Scientist: The target is a Peptidase M15C domain-containing protein from a hydrothermal vent metagenome.

Target sequence: MASRLVSDLVPAVARAAMAHIDLCRYDGIEIIDYCTYRSEKEQARLYEIGRTEPGRIVTYARPGKSFHQYRVARDIVPLVNGKAIWDDDVLWERVGRLGEAVGFEWSGRWERFRERPHFQITAGLRIDEISEMTSAQVENVIERWYKNHELLKTVELAEARLIGEKEII

Starting minibinder: QLSKEEQKKYVDILAKATKKVIKAMKAARKSGSSSSSSSGGISRSAAKSIVRSVAASEGVDLSDSKIDKLAILAMFLAIRLLRRR

The predicted pose of the binder on its target:
């Protein structure tokens, strides 16, 4: 079974995911994560759906070739009145922009293999690069990239100024 | 990638906008629960208006895209600062 827990993401990605959820909530949008970590074994099972197992094809990533295995990707869906909304372009654009603002690459922007639910932070690593790294190496590379993200650095500098202005906060 | 001048400008606008967003979120908390519609703070539209106003007062011309991004970042920072308590 794939994880649905934000805490199963590498630390920087988990913080970005919580920020994305909070921003959506403030914009009046509820989202849920329905996939975060996915093991190689689980990826192998999913890969067989629509191939050696009945159903429609659900993934083109072979085992070992999903960013979900390396804890840097999440699949989400917005809820309206408790129901998942798959087909609202305006709603998805709002959700996508909020995720991008906190550092996510949103697959809804991709020209090929577009998957609206999919958000990731890979620090520009290719799948063949990340698959050769330990969990600790992945965590360190992603953390460094996240701290040096230009827009989030602007947030850090603004935060430092505001903390120094104690009476306002 | 931002120049030093652009970063300084964005930090100024972001800091001022975030203060106003925090005040608006606090005000919404005190009165917003009497509304029949869902609320939990201010909307992105409200945050955009704040950023637009701050940019105008600073004499800074911003595109709609930059106003939207700064509004999202102001909300993000406001939420983070309110949770530090």
């Amino acid at each position: 079974m794939a994880s649905r827990l934000v805490s199963d993401l590498v630390p920087a990605v988990a913080r970005a995911a919580m920020a994305h959820i909070d921003l959506c909530r403030y914009d009046g949008i509820e989202i849920i994560d329905y996939c975060t970590y996915r093991s190689e074994k689980e990826q192998a099972r999913l890969y067989e759906i629509g191939r050696t197992e009945p159903g429609r094809i659900v993934t083109y990533a072979r085992p070992g070739k999903s960013f979900h295995q390396y804890r840097v990707a999440r699949d989400i869906v917005p809820l309206v009145n408790g129901k998942a909304i798959w087909d609202d372009d305006v709603l998805w654009e709002r959700v996508g922009r909020l995720g991008e603002a906190v550092g996510f690459e949103w697959s809804g922007r991709w020209e090929r293999f577009r998957e609206r639910p999919h958000f990731q932070i890979t620090a520009g690593l290719r799948i063949d690069e990340i698959s050769e790294m330990t969990s600790a190496q992945v965590e360190n590379v992603i953390e460094r990239w996240y701290k040096n993200h230009e827009l989030l650095k602007t947030v850090e500098l603004a935060e430092a100024r505001l903390i120094g202005e104690k009476e306002i906060i | 990638q931002l120049s030093k001048e652009e970063q300084k400008k964005y930090v100024d606008i972001l800091a001022k906008a975030t203060k106003k967003v925090i005040k608006a979120m606090k005000a919404a908390r005190k009165s917003g629960s009497s509304s029949s519609s869902s609320s939990g703070g201010i909307s992105r539209s409200a945050a955009k208006s704040i950023v637009r106003s701050v940019a105008a007062s600073e004499g800074v011309d911003l595109s709609d895209s930059k106003i939207d991004k700064l509004a999202i970042l102001a909300m993000f920072l406001a939420i983070r600062l309110l949770r530090r308590r």

Colleague: Every structure and binding outcome here is a computed prediction, with no measurement behind it.

Scientist: The first variant mutates the binder from Q to I at position 7, V to T at 11 and M to V at 75. What do the original residues touch?

Colleague: Q7 rests against target L157, V11 against T154, L157 and A158, and M75 against Y26. Predicted affinity is higher, so this becomes the baseline. I7 only grazes the target, T11 keeps L157 and A158, and V75 keeps Y26. Binder Y10 and A15 gain contacts while the third helix loses some, so the first helix may sit better, though no single mutation can be credited.

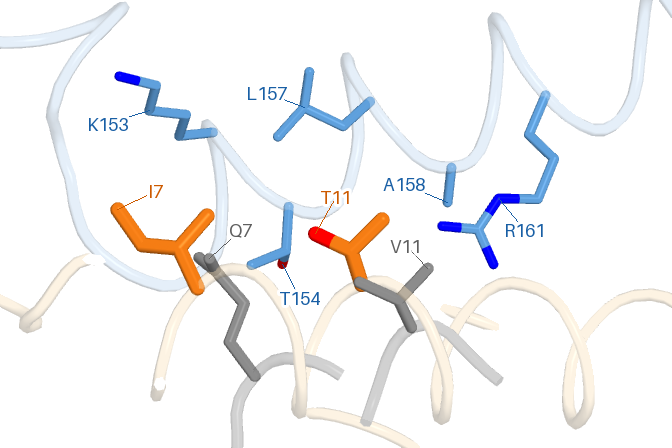
V to T at 11 and Q to I at 7 near target K153, T154, L157, A158 and R161, with old side chains gray, new ones orange and target residues blue. Throughout, dashed lines are the polar contacts of just the one model drawn; the description keeps to bonds found in a majority of the models.

Scientist: What about L to V at 73, R to V at 80 and L to F at 81?

Colleague: L73 lies against target L151 and V155, R80 forms a salt bridge with E159, and L81 meets L162 and I163. This is a far poorer predicted binder, with no reliable placement. Shortening a nonpolar contact, removing the charge pair or adding bulk could each be responsible.

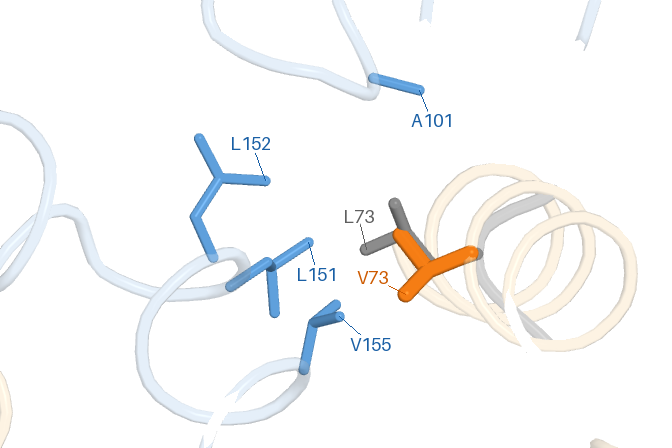
L to V at 73, overlaid on the earlier pose, near target A101, L151, L152 and V155.

Scientist: And L to Q at 14 with L to R at 77?

Colleague: L14 contacts target T154, V155 and A158, while L77 contacts A158 and E159. The pair is expected to hurt greatly, and the docking becomes uncertain. Burying polar groups against this largely nonpolar face of the target helix is probably costly.

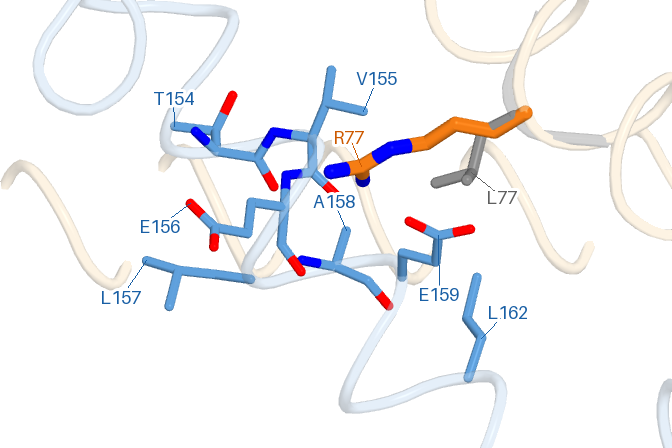
L to R at 77, overlaid on the earlier pose, beside target residues T154 through E159 and L162.

Scientist: Suppose we take S to G at 39 and L to I at 81.

Colleague: S39, in a binder loop, leans on target Y26, and L81 on L162 and I163. Predicted affinity is about unchanged, so the baseline stays. G39 only brushes Y26, and I81 keeps L162 but loses I163, suggesting that these contacts have some slack.

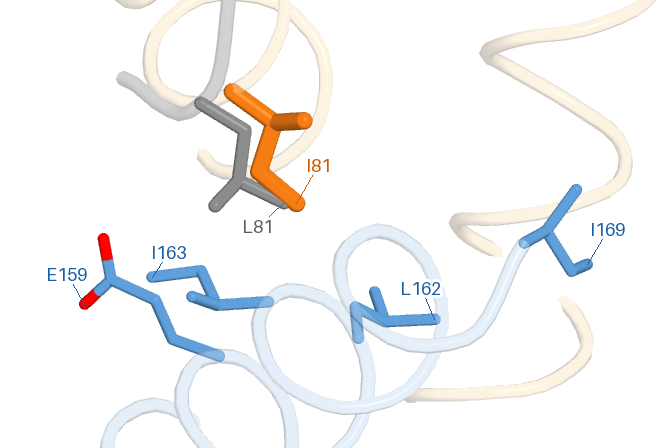
L to I at 81 near target E159, L162, I163 and I169.

Scientist: How about T to Y at 11 and I to M at 72?

Colleague: T11 sits against target L157 and A158, and I72 nestles among L23, L98 and A101. Predicted affinity is much lower, and no dependable complex emerges. Tyrosine may be too large for position 11, or methionine may fit its nonpolar patch badly.

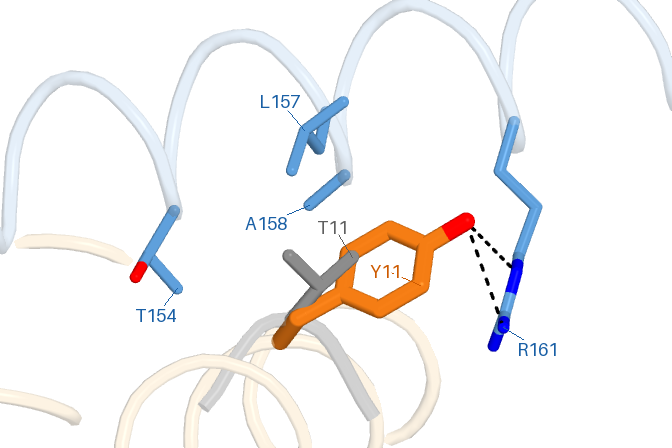
T to Y at 11 near target T154, L157, A158 and R161.

Scientist: What happens with K to L at 26, S to A at 37 and I to V at 42?

Colleague: Binder K26 hydrogen-bonds to the backbone of target I168, S37 has no lasting contact, and I42 makes a backbone hydrogen bond with target Y26. Together they are expected to make little difference, and none is kept. L26 and A37 have no persistent partner and V42 just skims Y26, so those hydrogen bonds seem dispensable.

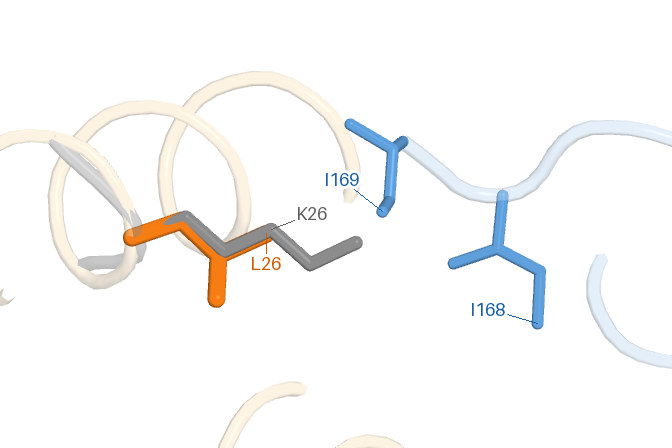
K to L at 26 near target I168 and I169.

Scientist: Take S to W at 39 with R to Y at 85.

Colleague: S39 touches target Y26, while R85, the binder's last residue, lies against I169 and hydrogen-bonds to its backbone. The variant is a comparable predicted binder, so the baseline holds. W39 contacts and hydrogen-bonds to target D27, but Y85 merely grazes I163, and binder R44 comes close to the similarly charged target R97. Gains and losses may cancel.

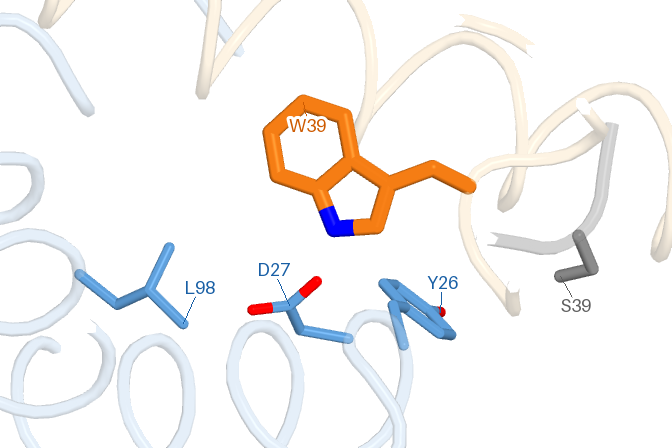
S to W at 39, with the old binder overlaid on the new pose, near target Y26, D27 and L98.

Scientist: What of K to Q at 19, K to L at 66 and I to M at 72?

Colleague: Binder K19 pairs with target E165 and touches L162 and I168. K66 pairs with E150 and touches L151, while I72 contacts L23, L98 and A101. This set is expected to hurt. Q19 retains its neighbors but trades the salt bridge for a hydrogen bond, L66 keeps only L151, and M72 only L98. Weaker charge pairing and looser packing could both contribute. Since M72 still docks here, tyrosine at 11 looks the likelier cause of that earlier lost pose.

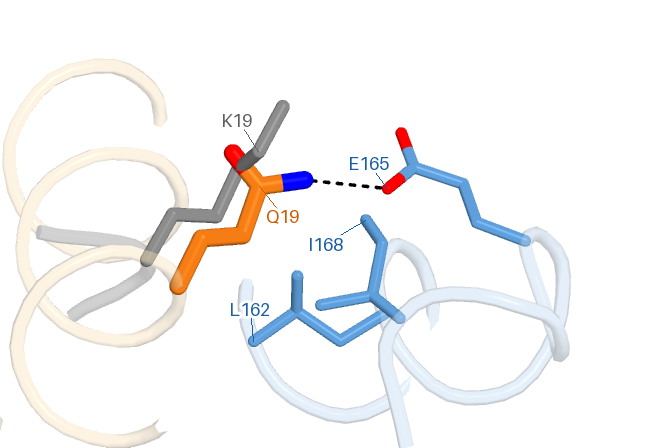
K to Q at 19 near target L162, E165 and I168.

Scientist: And K to R at 19 with L to Q at 77?

Colleague: K19 has that salt bridge to target E165, and L77 rests on A158 and E159. Predicted affinity holds roughly level, leaving the baseline in place. R19 preserves the lysine's contacts. Q77 keeps the leucine's, adds L162 and hydrogen-bonds to the backbone of V155, which may offset the cost of burying its amide. So position 77 can accept a polar residue.

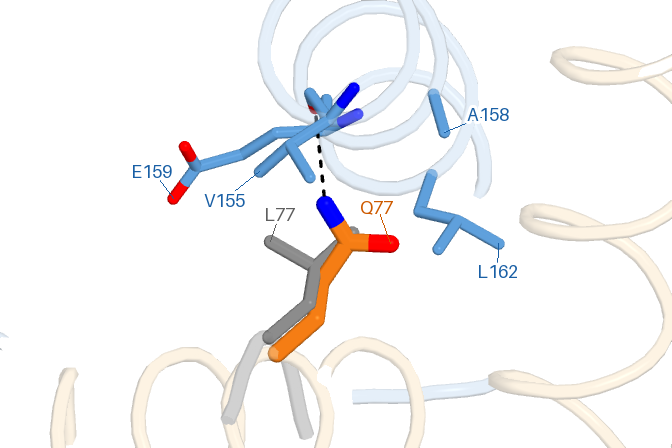
L to Q at 77 near target V155, A158, E159 and L162.

Scientist: Consider L to P at 70, I to R at 72 and I to P at 79.

Colleague: All lie in the binder's third helix. L70 lightly touches target L151, I72 occupies the L23, L98 and A101 patch, and I79 meets Y26. The result is a much poorer predicted binder, without a trustworthy pose. Prolines disrupt helical hydrogen bonding, and arginine would bring charge into a nonpolar site, so either could explain it.

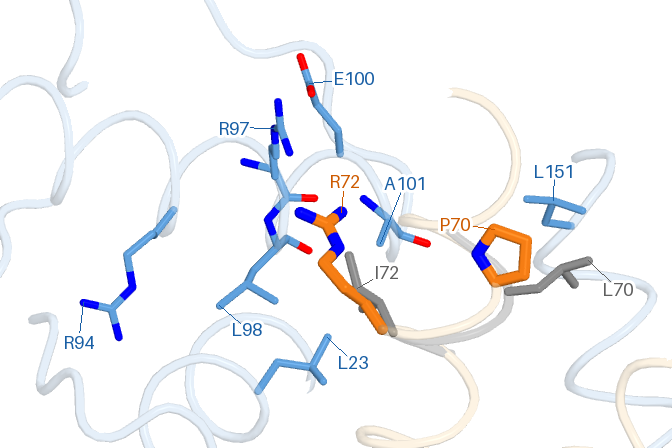
I to R at 72 and L to P at 70, overlaid on the earlier pose, near target L23, L98, A101 and L151.

Scientist: What about T back to V at 11, with R to Y at 80?

Colleague: T11 contacts target L157 and A158, and R80 pairs with E159. Predicted affinity is far lower, with the binder's position left unresolved. The starting design accommodates valine at 11, so suspicion falls on replacing R80.

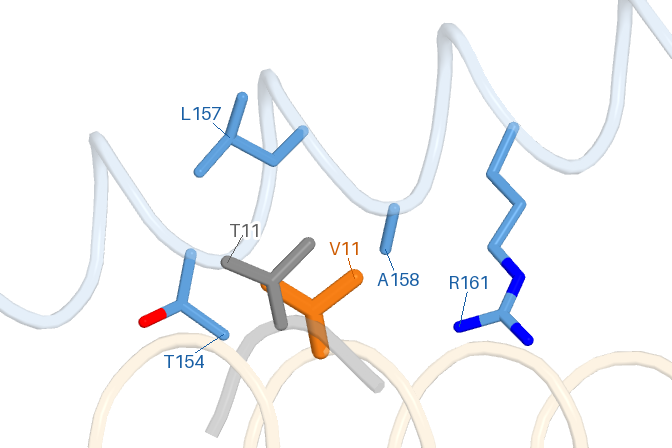
T to V at 11 near target T154, L157, A158 and R161.

Scientist: And D to V at 12, K to S at 66 and R to Y at 80?

Colleague: These residues form salt bridges with target R161, E150 and E159, respectively. The mutations are expected to hurt severely, and no convincing pose remains. None of the replacements can pair charges. Every variant so far lacking R80 loses its pose, which points to that bridge, although other mutations always accompany the change.

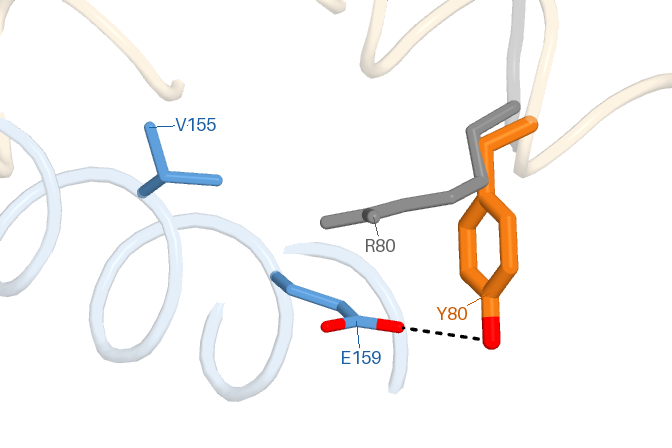
R to Y at 80 near target V155 and E159.

Scientist: How does L to Y at both 73 and 77 fare, with R to N at 83?

Colleague: L73 touches target L151 and V155, L77 touches A158 and E159, and R83 has only a faint contact with D22. This is a far poorer predicted binder, and its placement is unreliable. The aromatic rings probably crowd the space between the binder and target helices.

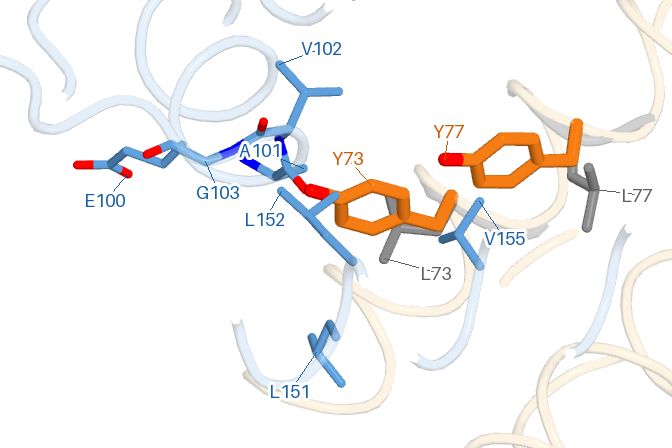
L to Y at 73 and 77, overlaid on the earlier pose, near target A101, V102, L151, L152 and V155.

Scientist: What about R to F at 44 and I to M at 79?

Colleague: R44, in the binder's second helix, hardly reaches target D27 and L98, and I79 rests on Y26. Predicted affinity is much higher, making this the baseline. F44 settles against L23, Y26, D27 and L98, while M79 reaches L23 as well as Y26. Together they appear to cover a largely nonpolar patch more fully, though their shares can't be separated.

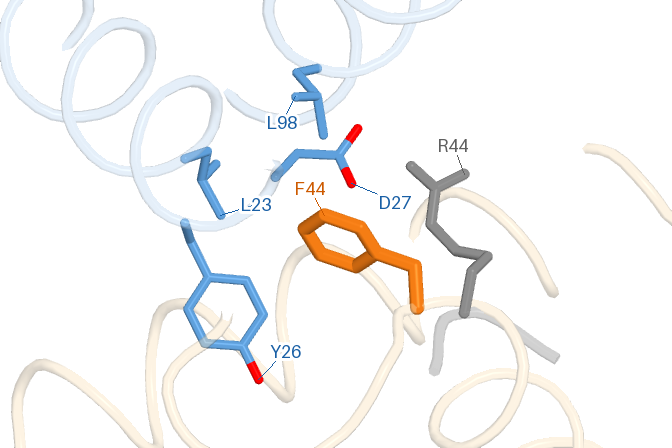
R to F at 44 near target L23, Y26, D27 and L98.

Scientist: And Q to S at 1 with I to V at 42?

Colleague: Q1 just brushes target E150, and I42 makes its backbone hydrogen bond with Y26. No real change in affinity is predicted, so neither is kept. S1 has no stable contact, and V42 retains the bond, which plausibly needs no particular side chain.

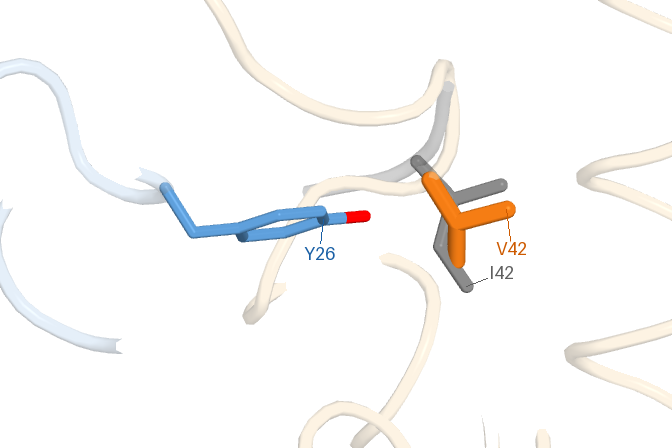
I to V at 42 near target Y26.

Scientist: Which design is best overall?

Colleague: The one carrying I7, T11, F44, V75 and M79. It is a far better predicted binder than the start, with a confidently modelled interface.

Final sequence: QLSKEEIKKYTDILAKATKKVIKAMKAARKSGSSSSSSSGGISFSAAKSIVRSVAASEGVDLSDSKIDKLAILAVFLAMRLLRRR

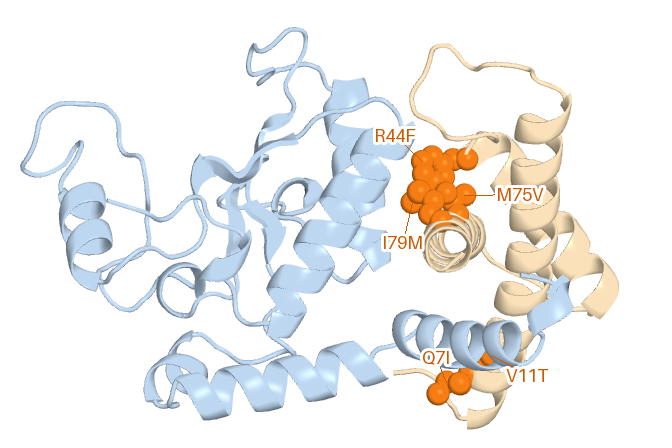
The final complex, with the target pale blue, the binder pale orange and side chains that differ from the start as orange spheres.

Scientist: So what does this target want?

Colleague: The predictions favor nonpolar coverage of two areas. Around target L23, Y26 and L98, they favor an aromatic ring at binder position 44, with I72, V75, F76 and M79 alongside. Along the target helix from L151 to I163, they favor a small residue at binder 11, leucines at 14 and 73, leucine or glutamine at 77, and leucine or isoleucine at 81.

They also favor keeping charge pairs, especially binder R80 with target E159, and probably a positive residue at 19 for E165 and D12 for R161. The binder's ends and the loop positions tried seem tolerant. Judging from combined mutations, avoid tyrosine at 11, 73 or 77, polar residues at 14, arginine at 72 or 77, and proline in the third helix.